Student: Which surface of the phage virion morphogenesis protein, our bacterial target, does the 63-residue binder cover? Here are the two sequences.
Target: MSVSLQVDLSGVDRLAKRLERLRHLDTRTLLDEVGAAVESQTRRRITDEKEGPDGTPWPAWSPGYAETRHAGHSLLVGEGDLGDSVTYAVGLGGDFVEAGTNLIYGAIHQFGGQAGRKRAATIPARPYLGLSEGNESELASLVDDWADRQMESL
Starting design: MDLLEALKEKLKNLKFKFFFGMDKEIFEDIIKEFEEEEEEEIIIEEKGGKYYLYFVQKLRADL

Co-folded model of the target and the binder:
């Protein structure tokens, strides 16, 4: 009688120990990898791709505005270092990551809106934050790779 | 049980967010565009006179 109970309790104890290790998984590492990947994806979107996450090319400059720009400028490059302002941070509890920008006009470029003195300039939307299908696949691979490493250590 | 199921539940509790920090005037203009929300979860936070919009994303589509 007691021997069979010990076998049953032993199986429960082993599971409990594995679940306890699960509570202490290094989620901060995963979130840091996700944040870094999104930051990189976003910066490449700004500097190279010049299209929204859905593949839609960003609107061109108006002809008048284009004549005021210099050779080093391109769509969203020269807009107060928008690409450099993109950053990420993992929360103190290791349960979230955020990626984005604190540049004051960042949201207007993302969604479109009015800017400038007395809000006279109309800025078209040029989405730079978001996940393309390829971006989503990259993040899914990061999550799967992290999960595989965790399951091997349990 | 199912340690894989427990791991998936742990992953569902992790959050990923896009954020935009802005001033009040820009925030008030931007938020009007979201009066007819789609399925995306939006969180608004005001800290020290600055305004933040967060757009909650899934780490994986199936979570």
């Amino acid at each position: 009688m007691s021997v069979s109970l010990q076998v049953d309790l032993s199986g429960v104890d082993r599971l409990a120990k594995r679940l306890e290790r699960l509570r202490h998984l290094d989620t901060r590492t995963l979130l840091d990898e996700v944040g870094a990947a999104v930051e990189s994806q976003t910066r490449r979107r700004i500097t190279d791709e010049k299209e929204g996450p859905d593949g839609t090319p960003w609107p061109a400059w108006s002809p008048g505005y284009a004549e005021t720009r210099h050779a080093g400028h391109s769509l969203l490059v020269g807009e107060g270092d928008l690409g450099d302002s993109v950053t990420y941070a993992v929360g103190l509890g290791g349960d979230f990551v955020e990626a984005g920008t604190n540049l004051i006009y960042g949201a207007i470029h993302q969604f479109g809106g009015q800017a400038g003195r007395k809000r006279a300039a109309t800025i078209p939307a040029r989405p730079y934050l978001g996940l393309s299908e390829g971006n989503e696949s990259e993040l899914a691979s990061l999550v799967d790779d992290w999960a595989d490493r965790q399951m091997e250590s349990l | 049980m199912d340690l894989l199921e427990a791991l998936k539940e742990k992953l569902k509790n992790l959050k990923f967010k896009f954020f935009f920090g802005m001033d009040k005037e820009i925030f008030e203009d931007i938020i009007k565009e979201f009066e007819e929300e789609e399925e995306e979860e939006i969180i608004i936070e005001e800290k020290g006179g600055k305004y933040y919009l967060y757009f909650v994303q899934k780490l994986r589509a199936d979570l």

Tutor: It covers a largely greasy groove with an exposed strand edge beside it. The binder's first helix lies over target Leu22, Trp146, Ala147 and Met151. Its first strand, residues 15 to 21, pairs backbone to backbone with target residues 95 to 101. Its second helix leans on target Ala107, Ile108 and Phe111. Charges ring the edge, among them target Arg119 and Asp144. The structures are computed models, and every effect on binding I report comes from a computed interface score, not an experiment. The starting design is our first reference.

Student: Trial 1 is Lys15Tyr + Phe19Tyr + Phe55Arg. In the reference, Lys15 has backbone bonds to target Asp95 and Val97, Phe19 covers target Glu98 to Thr101, and Phe55 rests on target Phe111. What consequence does this have for predicted binding?

Tutor: None to speak of; predicted binding is about unchanged, and the reference stays. Tyr19 keeps all of Phe19's contacts, and Tyr15 keeps its backbone bonds while adding target Phe96. Arg55 only grazes target Phe111, but the binder's Leu53 now reaches it. Tyr is still a flat aromatic, which probably explains why position 19 accepts it.

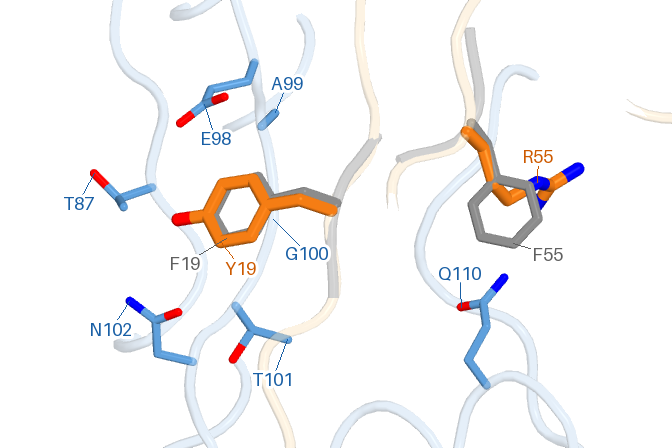
Phe19Tyr and Phe55Arg near target Glu98, Thr101 and Gln110, with the old side chains gray, the new ones orange and the target's residues blue. Dashes in these pictures mark polar contacts in a single prediction; a bond that most other predictions lack is treated as absent in the text.

Student: Trial 2 is Leu14Lys + Phe16Trp + Leu59Phe. Leu14 touches target Thr27, Leu31 and Asp95; Phe16 sits on target Val38, Val97 and Leu131; Leu59 meets target Val34. Does the binder bind better with these, by prediction?

Tutor: No, far worse, so the reference is kept. Lys14 gains a salt bridge with target Asp95 but loses target Leu31. Trp16 gives up target Leu131 for Val34 and Ala99, and Phe59 spreads over more greasy residues. The added contacts don't rescue it. Trp16 may be too bulky for its site, though three mutations came together and none can be blamed alone.

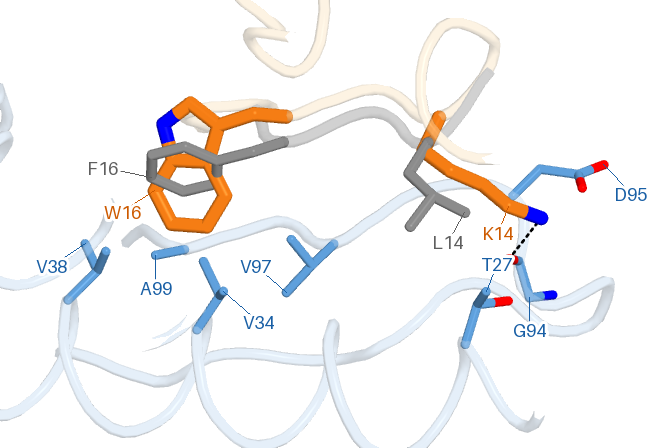
Phe16Trp and Leu14Lys near target Val38, Asp95 and Val97.

Student: Trial 3 is Lys10Arg + Glu25Asp + Phe34Met. Lys10 lies against target Thr27, Glu25 brushes target Arg119, and Phe34 rests on target Phe111. Is this variant predicted to lose or gain affinity relative to the reference?

Tutor: Neither; it comes out about level, and the reference stands. The Arg10 side chain now hydrogen-bonds to the backbone of target Gly94, Asp25 has no steady contact, and Met34 still covers target Phe111. The whole binder shifts a little: Lys8 gains a salt bridge with target Asp144, while Leu7 loses target Met151. Gains and losses plausibly cancel.

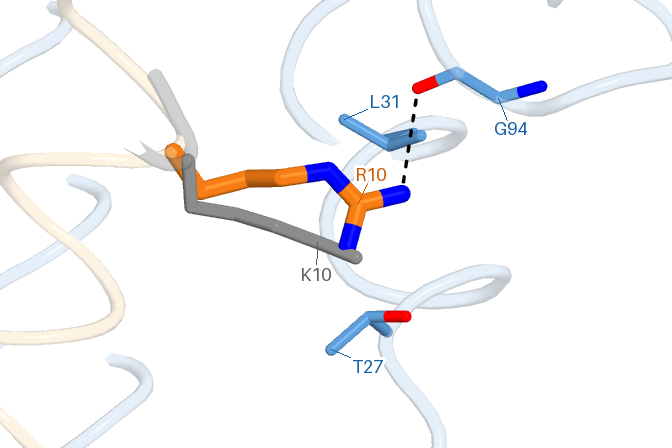
Lys10Arg near target Thr27, Leu31 and Gly94, with the old binder laid onto the new pose.

Student: Trial 4 is Lys15Met + Phe20Met + Glu33Met. Phe20 fills a pocket of target Ala107, Gln110, Phe111, Tyr128 and Leu129, Glu33 grazes target Phe111 and Gly112, and Lys15 has its two backbone bonds. Summarise the predicted binding consequence.

Tutor: Essentially unaltered binding is predicted, and nothing is carried forward. Met20 loses only target Tyr128, Met33 settles more fully on target Phe111, and Met15 keeps both backbone bonds. Met is greasy too, so it probably substitutes well enough in the pocket.

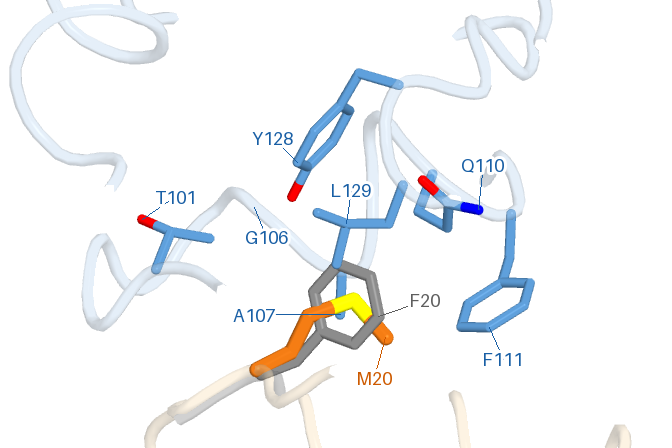
Phe20Met near target Ala107, Phe111, Tyr128 and Leu129.

Student: Trial 5 is Leu14Arg + Lys15Ile + Phe20Leu, touching the same target residues as before at all three positions. Does it weaken predicted binding?

Tutor: Yes, by a large margin; the reference remains. Arg14 merely skims target Asp95 and Phe96. Ile15 reaches target Leu31 and Val34 but loses its bond to Asp95. Leu20 loses target Tyr128, as Met20 did at no cost, so that loss alone is a poor explanation. Swapping greasy Leu14 for a charged residue is a likelier cause, but the trial doesn't isolate it.

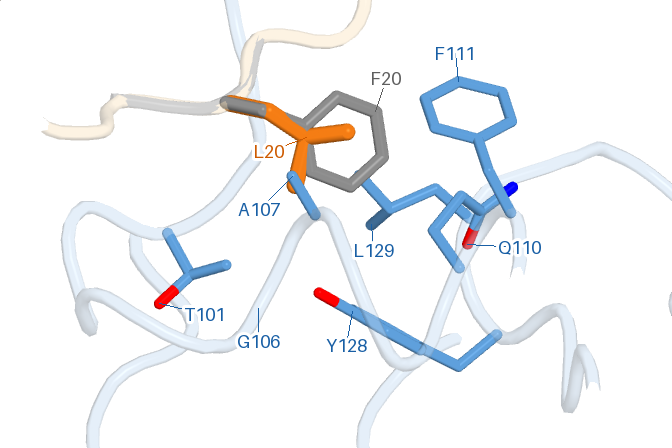
Phe20Leu near target Ala107, Phe111, Tyr128 and Leu129.

Student: Trial 6 is Leu7Phe + Asp23Tyr + Tyr52Leu. Leu7 is wedged among target Leu22, Leu25, Trp146, Ala147 and Met151, while Asp23 and Tyr52 lightly touch target Ile104 and Asn102. What consequence is predicted for binding?

Tutor: Much weaker binding, so the reference is unchanged. The model of this variant can't be trusted, so I can't describe new contacts. Leu7 is the most buried of the three, and a larger Phe may not fit there, but that is only a guess.

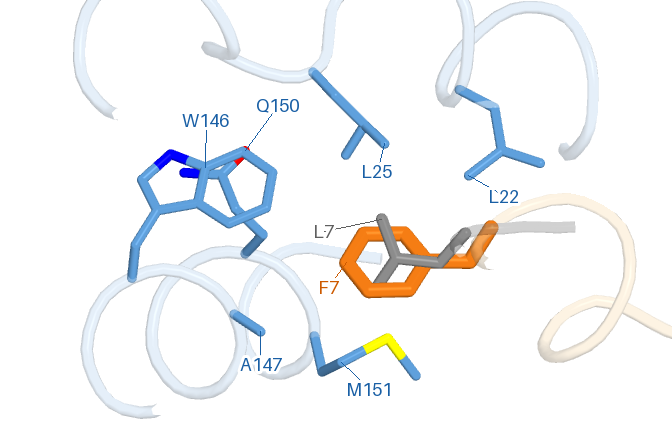
Leu7Phe near target Leu22, Leu25, Trp146 and Met151.

Student: Trial 7 is Phe18Ile + Phe55Ile + Asp62Ser. Phe18 covers target Val38, Leu129, Gly130 and Leu131, Phe55 rests on target Phe111, and Asp62 has no steady contact. Is the binder predicted to bind better?

Tutor: No, about the same, and the reference holds. Ile18 keeps only target Leu129, and Ile55 just grazes target Phe111. In compensation, perhaps, Ser62 hydrogen-bonds with target Asp144, partly through its own backbone, and the binder's Leu53, Ala61 and Leu63 pick up greasy contacts. Arg60 loses its salt bridge with Asp144.

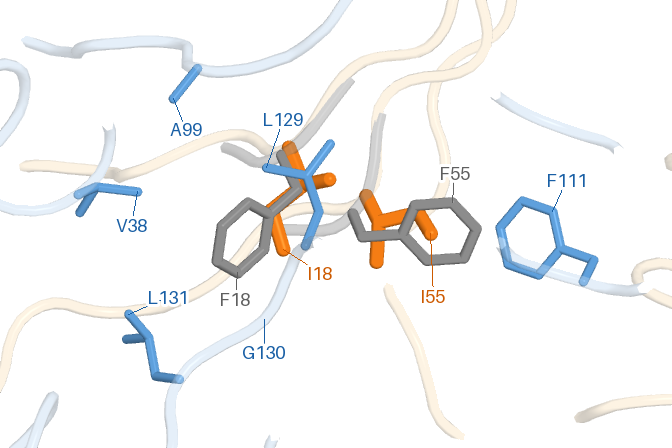
Phe18Ile and Phe55Ile near target Val38, Phe111, Leu129 and Leu131.

Student: Trial 8 is Phe16Trp + Phe19Asn + Phe55Leu. These Phe residues touch, in order, target Val38, Val97 and Leu131; target Glu98 to Thr101; and target Phe111. Does the variant lose or gain predicted affinity against the reference?

Tutor: It loses a great deal, and the reference stays put. Again there is no reliable model to read contacts from. Asn19 is small and polar where a broad aromatic ring lay, which could well hurt, but Trp16 is a suspect too.

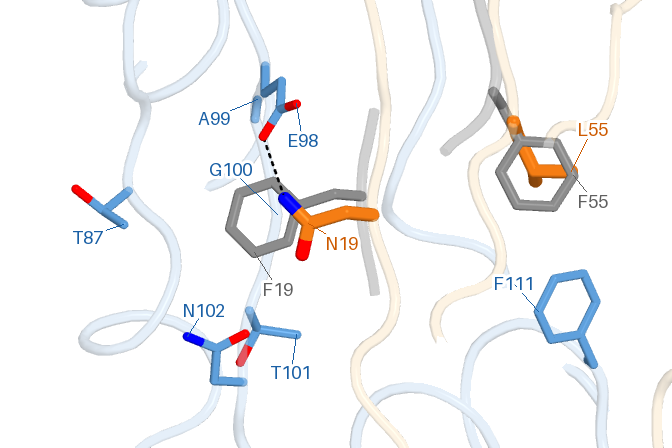
Phe19Asn and Phe55Leu near target Glu98, Ala99, Thr101 and Phe111.

Student: Trial 9 is Phe18Ser + Phe19Thr + Phe55Leu, hitting two neighbouring strand residues and again the one on target Phe111. Phe18 covers target Val38 and Leu129 to Leu131; Phe19 covers target Glu98 to Thr101. Summarise the predicted consequence.

Tutor: Strongly reduced binding, with no change of reference. The model is too uncertain to give contacts. Two large greasy side chains become small polar ones, a likely reason, although their shares can't be separated.

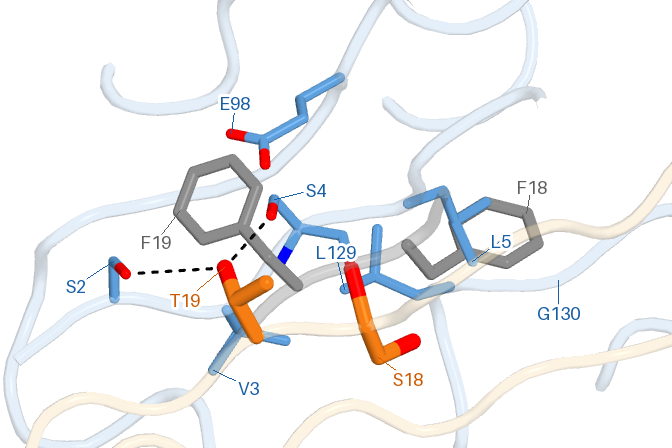
Phe19Thr and Phe18Ser near target Glu98, Leu129 and Gly130.

Student: Trial 10 is Leu3Trp + Lys15Arg + Lys17Ile. Leu3 touches target Met151, Lys15 has its backbone bonds, and Lys17 lies on target Phe96 with backbone bonds to Val97 and Ala99. Does this weaken predicted binding?

Tutor: No, it looks about level, and the reference is retained. Trp3 adds target Leu22 and Leu154. Arg15 and Ile17 keep every backbone bond, and Ile17 also touches target Glu98. Backbone bonds don't depend on a particular side chain, which probably helps these positions tolerate change.

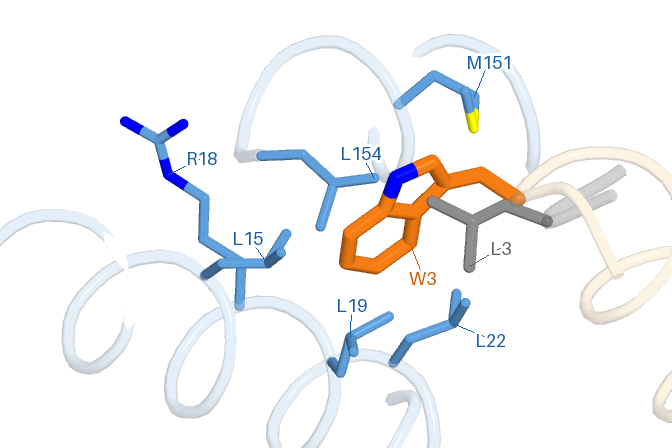
Leu3Trp near target Arg18, Leu22, Met151 and Leu154.

Student: Trial 11 is Leu14Thr + Phe16Met + Phe20His. All three old residues make the greasy contacts we've described, Phe20 with the pocket around target Phe111. What consequence is predicted for binding?

Tutor: Far weaker binding; the reference survives. No dependable model exists, so the new contacts are unknown. Thr14 and His20 both bring polarity to greasy sites, a plausible cause, but Met16 changed as well.

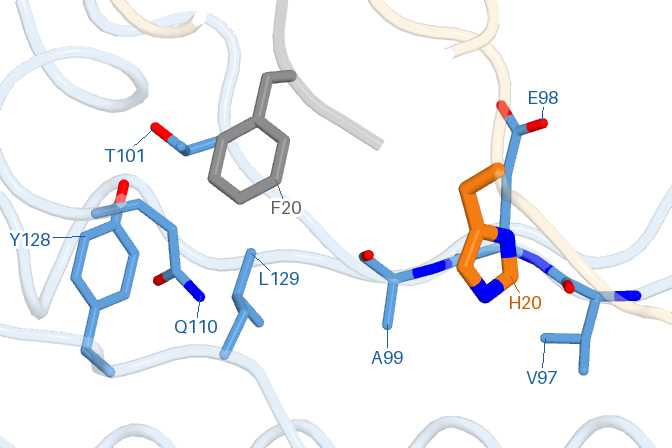
Phe20His near target Val97, Gln110, Tyr128 and Leu129, with the variant laid onto the earlier design's pose.

Student: Trial 12 is Glu33Lys + Leu59Ile + Asp62Asn. Glu33 grazes target Phe111 and Gly112, Leu59 meets target Val34, and Asp62 has no steady contact. Does the binder bind better, by prediction?

Tutor: Yes, better, so all three mutations are carried into a new reference. Lys33 now lies on target Phe111, and Asn62 hydrogen-bonds with target Asp144, partly through its own backbone. Ile59 touches only lightly. Arg60 moves its salt bridge from target Asp144 to Glu136. Removing a negative charge beside Asp144 may help, but Ser62 did that in a trial with no gain, so the credit stays shared.

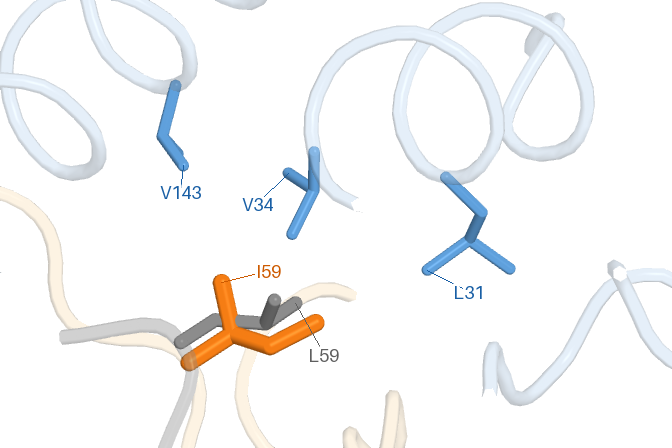
Leu59Ile near target Leu31, Val34 and Val143.

Student: Trial 13, on the new reference, is Glu36Ala + Phe55Ile + Arg60Lys. Glu36 has no steady contact, Phe55 rests on target Phe111, and Arg60 pairs with target Glu136. Is affinity predicted to be lost or gained?

Tutor: Neither, near enough, and the reference stays. Ala36 still touches nothing, Ile55 still meets target Phe111, and Lys60 keeps the salt bridge. The same positive charge at 60 likely does the same job.

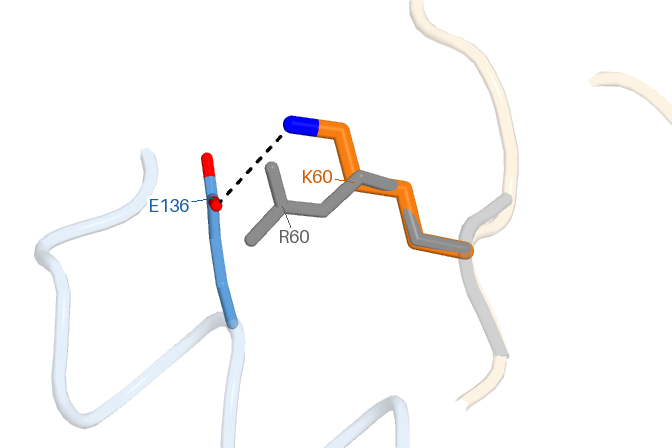
Arg60Lys near target Glu136.

Student: Trial 14 is Met1Leu + Leu14Met + Phe19Leu. Met1 has no steady contact, Leu14 touches target Thr27, Leu31 and Asp95, and Phe19 covers target Glu98 to Thr101. Summarise the predicted consequence.

Tutor: Reduced binding, so the reference is kept. Leu19 retains its backbone bonds but loses the side-chain cover over target Glu98 to Thr101. Met14 loses only target Asp95, and Leu1 gains target Leu15 and Leu19. The missing aromatic ring at 19 is the likeliest reason, since Tyr19 kept that cover without a penalty.

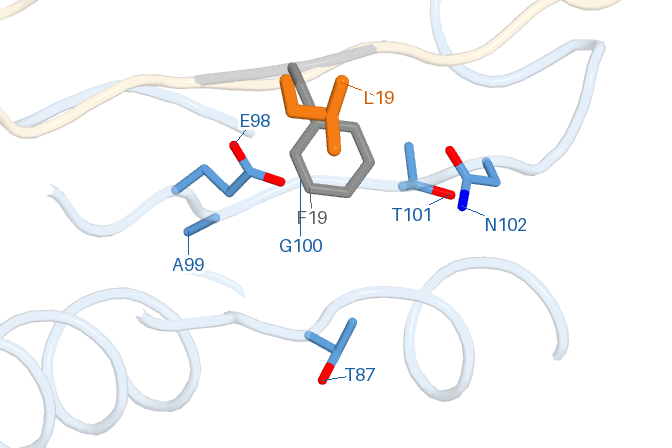
Phe19Leu near target Glu98, Ala99, Gly100 and Thr101.

Student: Trial 15 is Lys15Arg + Phe16Leu + Ala61Ser. Lys15 has its backbone bonds, Phe16 touches target Val38, Val97, Ala99 and Leu131, and Ala61 lies on target Val143. Does this weaken predicted binding?

Tutor: No, it strengthens it, and all three mutations join the reference. Leu16 gives up only target Ala99, Arg15 keeps both backbone bonds, and Ser61 keeps target Val143. Arg60 gains a salt bridge with target Glu133. These contacts don't clearly explain the gain, and no one mutation can claim it.

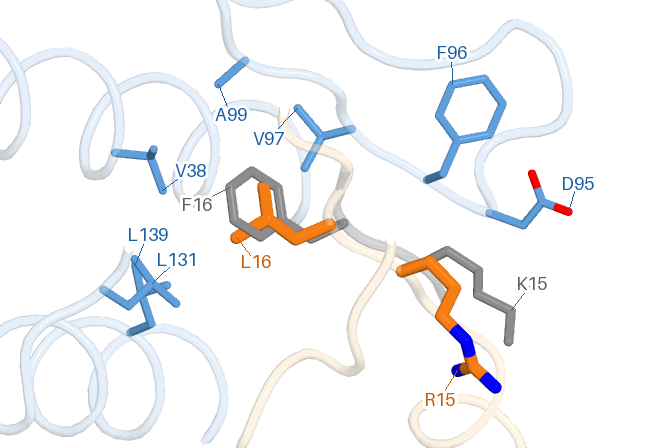
Phe16Leu and Lys15Arg near target Val38, Asp95, Val97 and Leu131.

Student: Trial 16 is Leu3Pro + Ala6Val + Lys10Ile. Leu3 touches target Arg18 and Leu19, Ala6 target Leu22, and Lys10 target Leu25 and Thr27. What consequence is predicted for binding?

Tutor: Practically none, and the reference doesn't move. Pro3 makes only light contacts, Val6 keeps target Leu22, and Ile10 turns to Leu22 as well. This end of the helix seems to contribute modestly, so changes there may matter little.

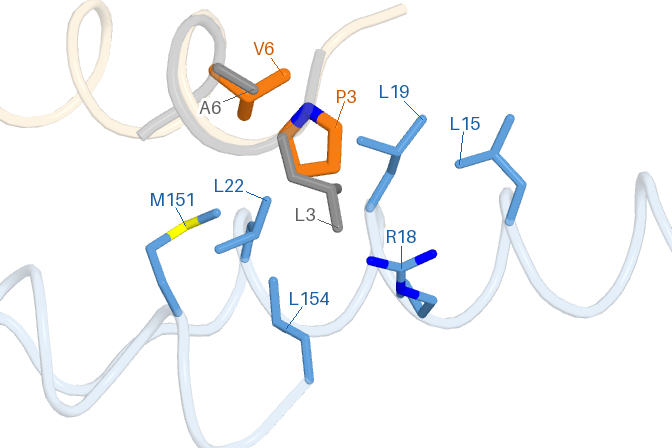
Leu3Pro and Ala6Val near target Arg18, Leu19, Leu22 and Met151.

Student: Trial 17 is Ile26Thr + Ile30Val + Arg60Lys. Ile26 touches target Ile104, Tyr105 and Ile108, Ile30 touches target Ala107 and Phe111, and Arg60 pairs with target Glu133. Is the binder predicted to bind better?

Tutor: No, about the same, so the reference stands. Thr26 keeps only target Ile108, Val30 only Ala107, and Lys60 pairs with target Glu136 instead. Shared greasy contacts along this helix may cushion such trims.

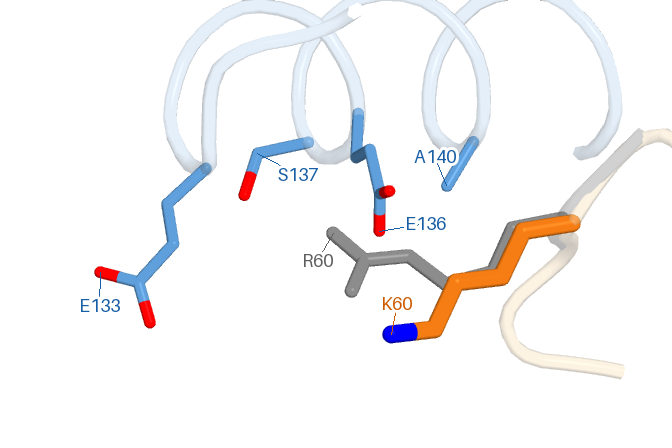
Arg60Lys near target Glu133, Glu136 and Ala140.

Student: Which design is best overall, then?

Tutor: The reference from trial 15, predicted to bind better than the start. It carries Lys15Arg, Phe16Leu, Glu33Lys, Leu59Ile, Ala61Ser and Asp62Asn.
Final design: MDLLEALKEKLKNLRLKFFFGMDKEIFEDIIKKFEEEEEEEIIIEEKGGKYYLYFVQKIRSNL

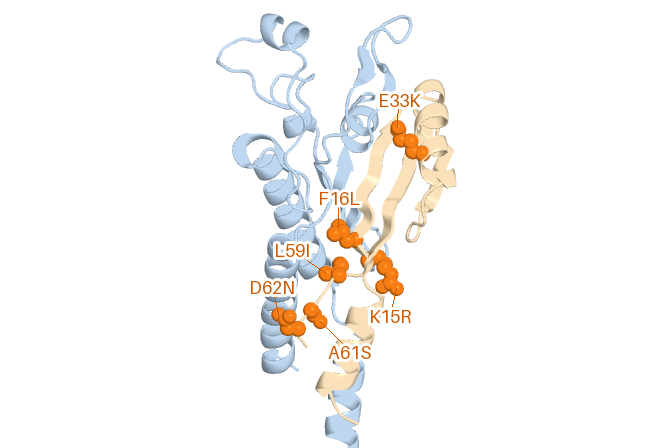
The whole final complex, target pale blue and binder pale orange, with the side chains that differ from the start as orange spheres.

Student: What does this target want from a binder?

Tutor: The predictions favor a strand paired with target residues 95 to 101, carrying greasy side chains. At 19, keep an aromatic: Tyr matches Phe, while Asn, Thr and Leu all appear in losing trials. At 14, keep Leu, since Lys, Arg, Thr and Met each appear in a losing trial, always with other changes. At 16, Leu belongs to a winning set, whereas Trp and Met appear only in losing ones. At 20, Phe or Met suits the pocket; Leu and His came with losses. At 18, Ile is tolerated, but Ser sits in a losing set. Leu7 is best left alone, on the evidence of one combined trial.

Student: And around the edges?

Tutor: There is more freedom. Position 15 accepts Tyr, Met or Arg, with doubt only over Ile. Positions 3, 10, 26, 30 and 34 tolerate the swaps tried. At 55, Ile and Arg cost nothing noticeable, while Leu appeared only beside damaging changes at 19. A positive charge at 60 suits target Glu133 and Glu136, and Lys33 and Asn62 belong to a winning set. Above all, avoid putting polar or charged residues into the greasy centre, and remember that most of these lessons come from mutations made together.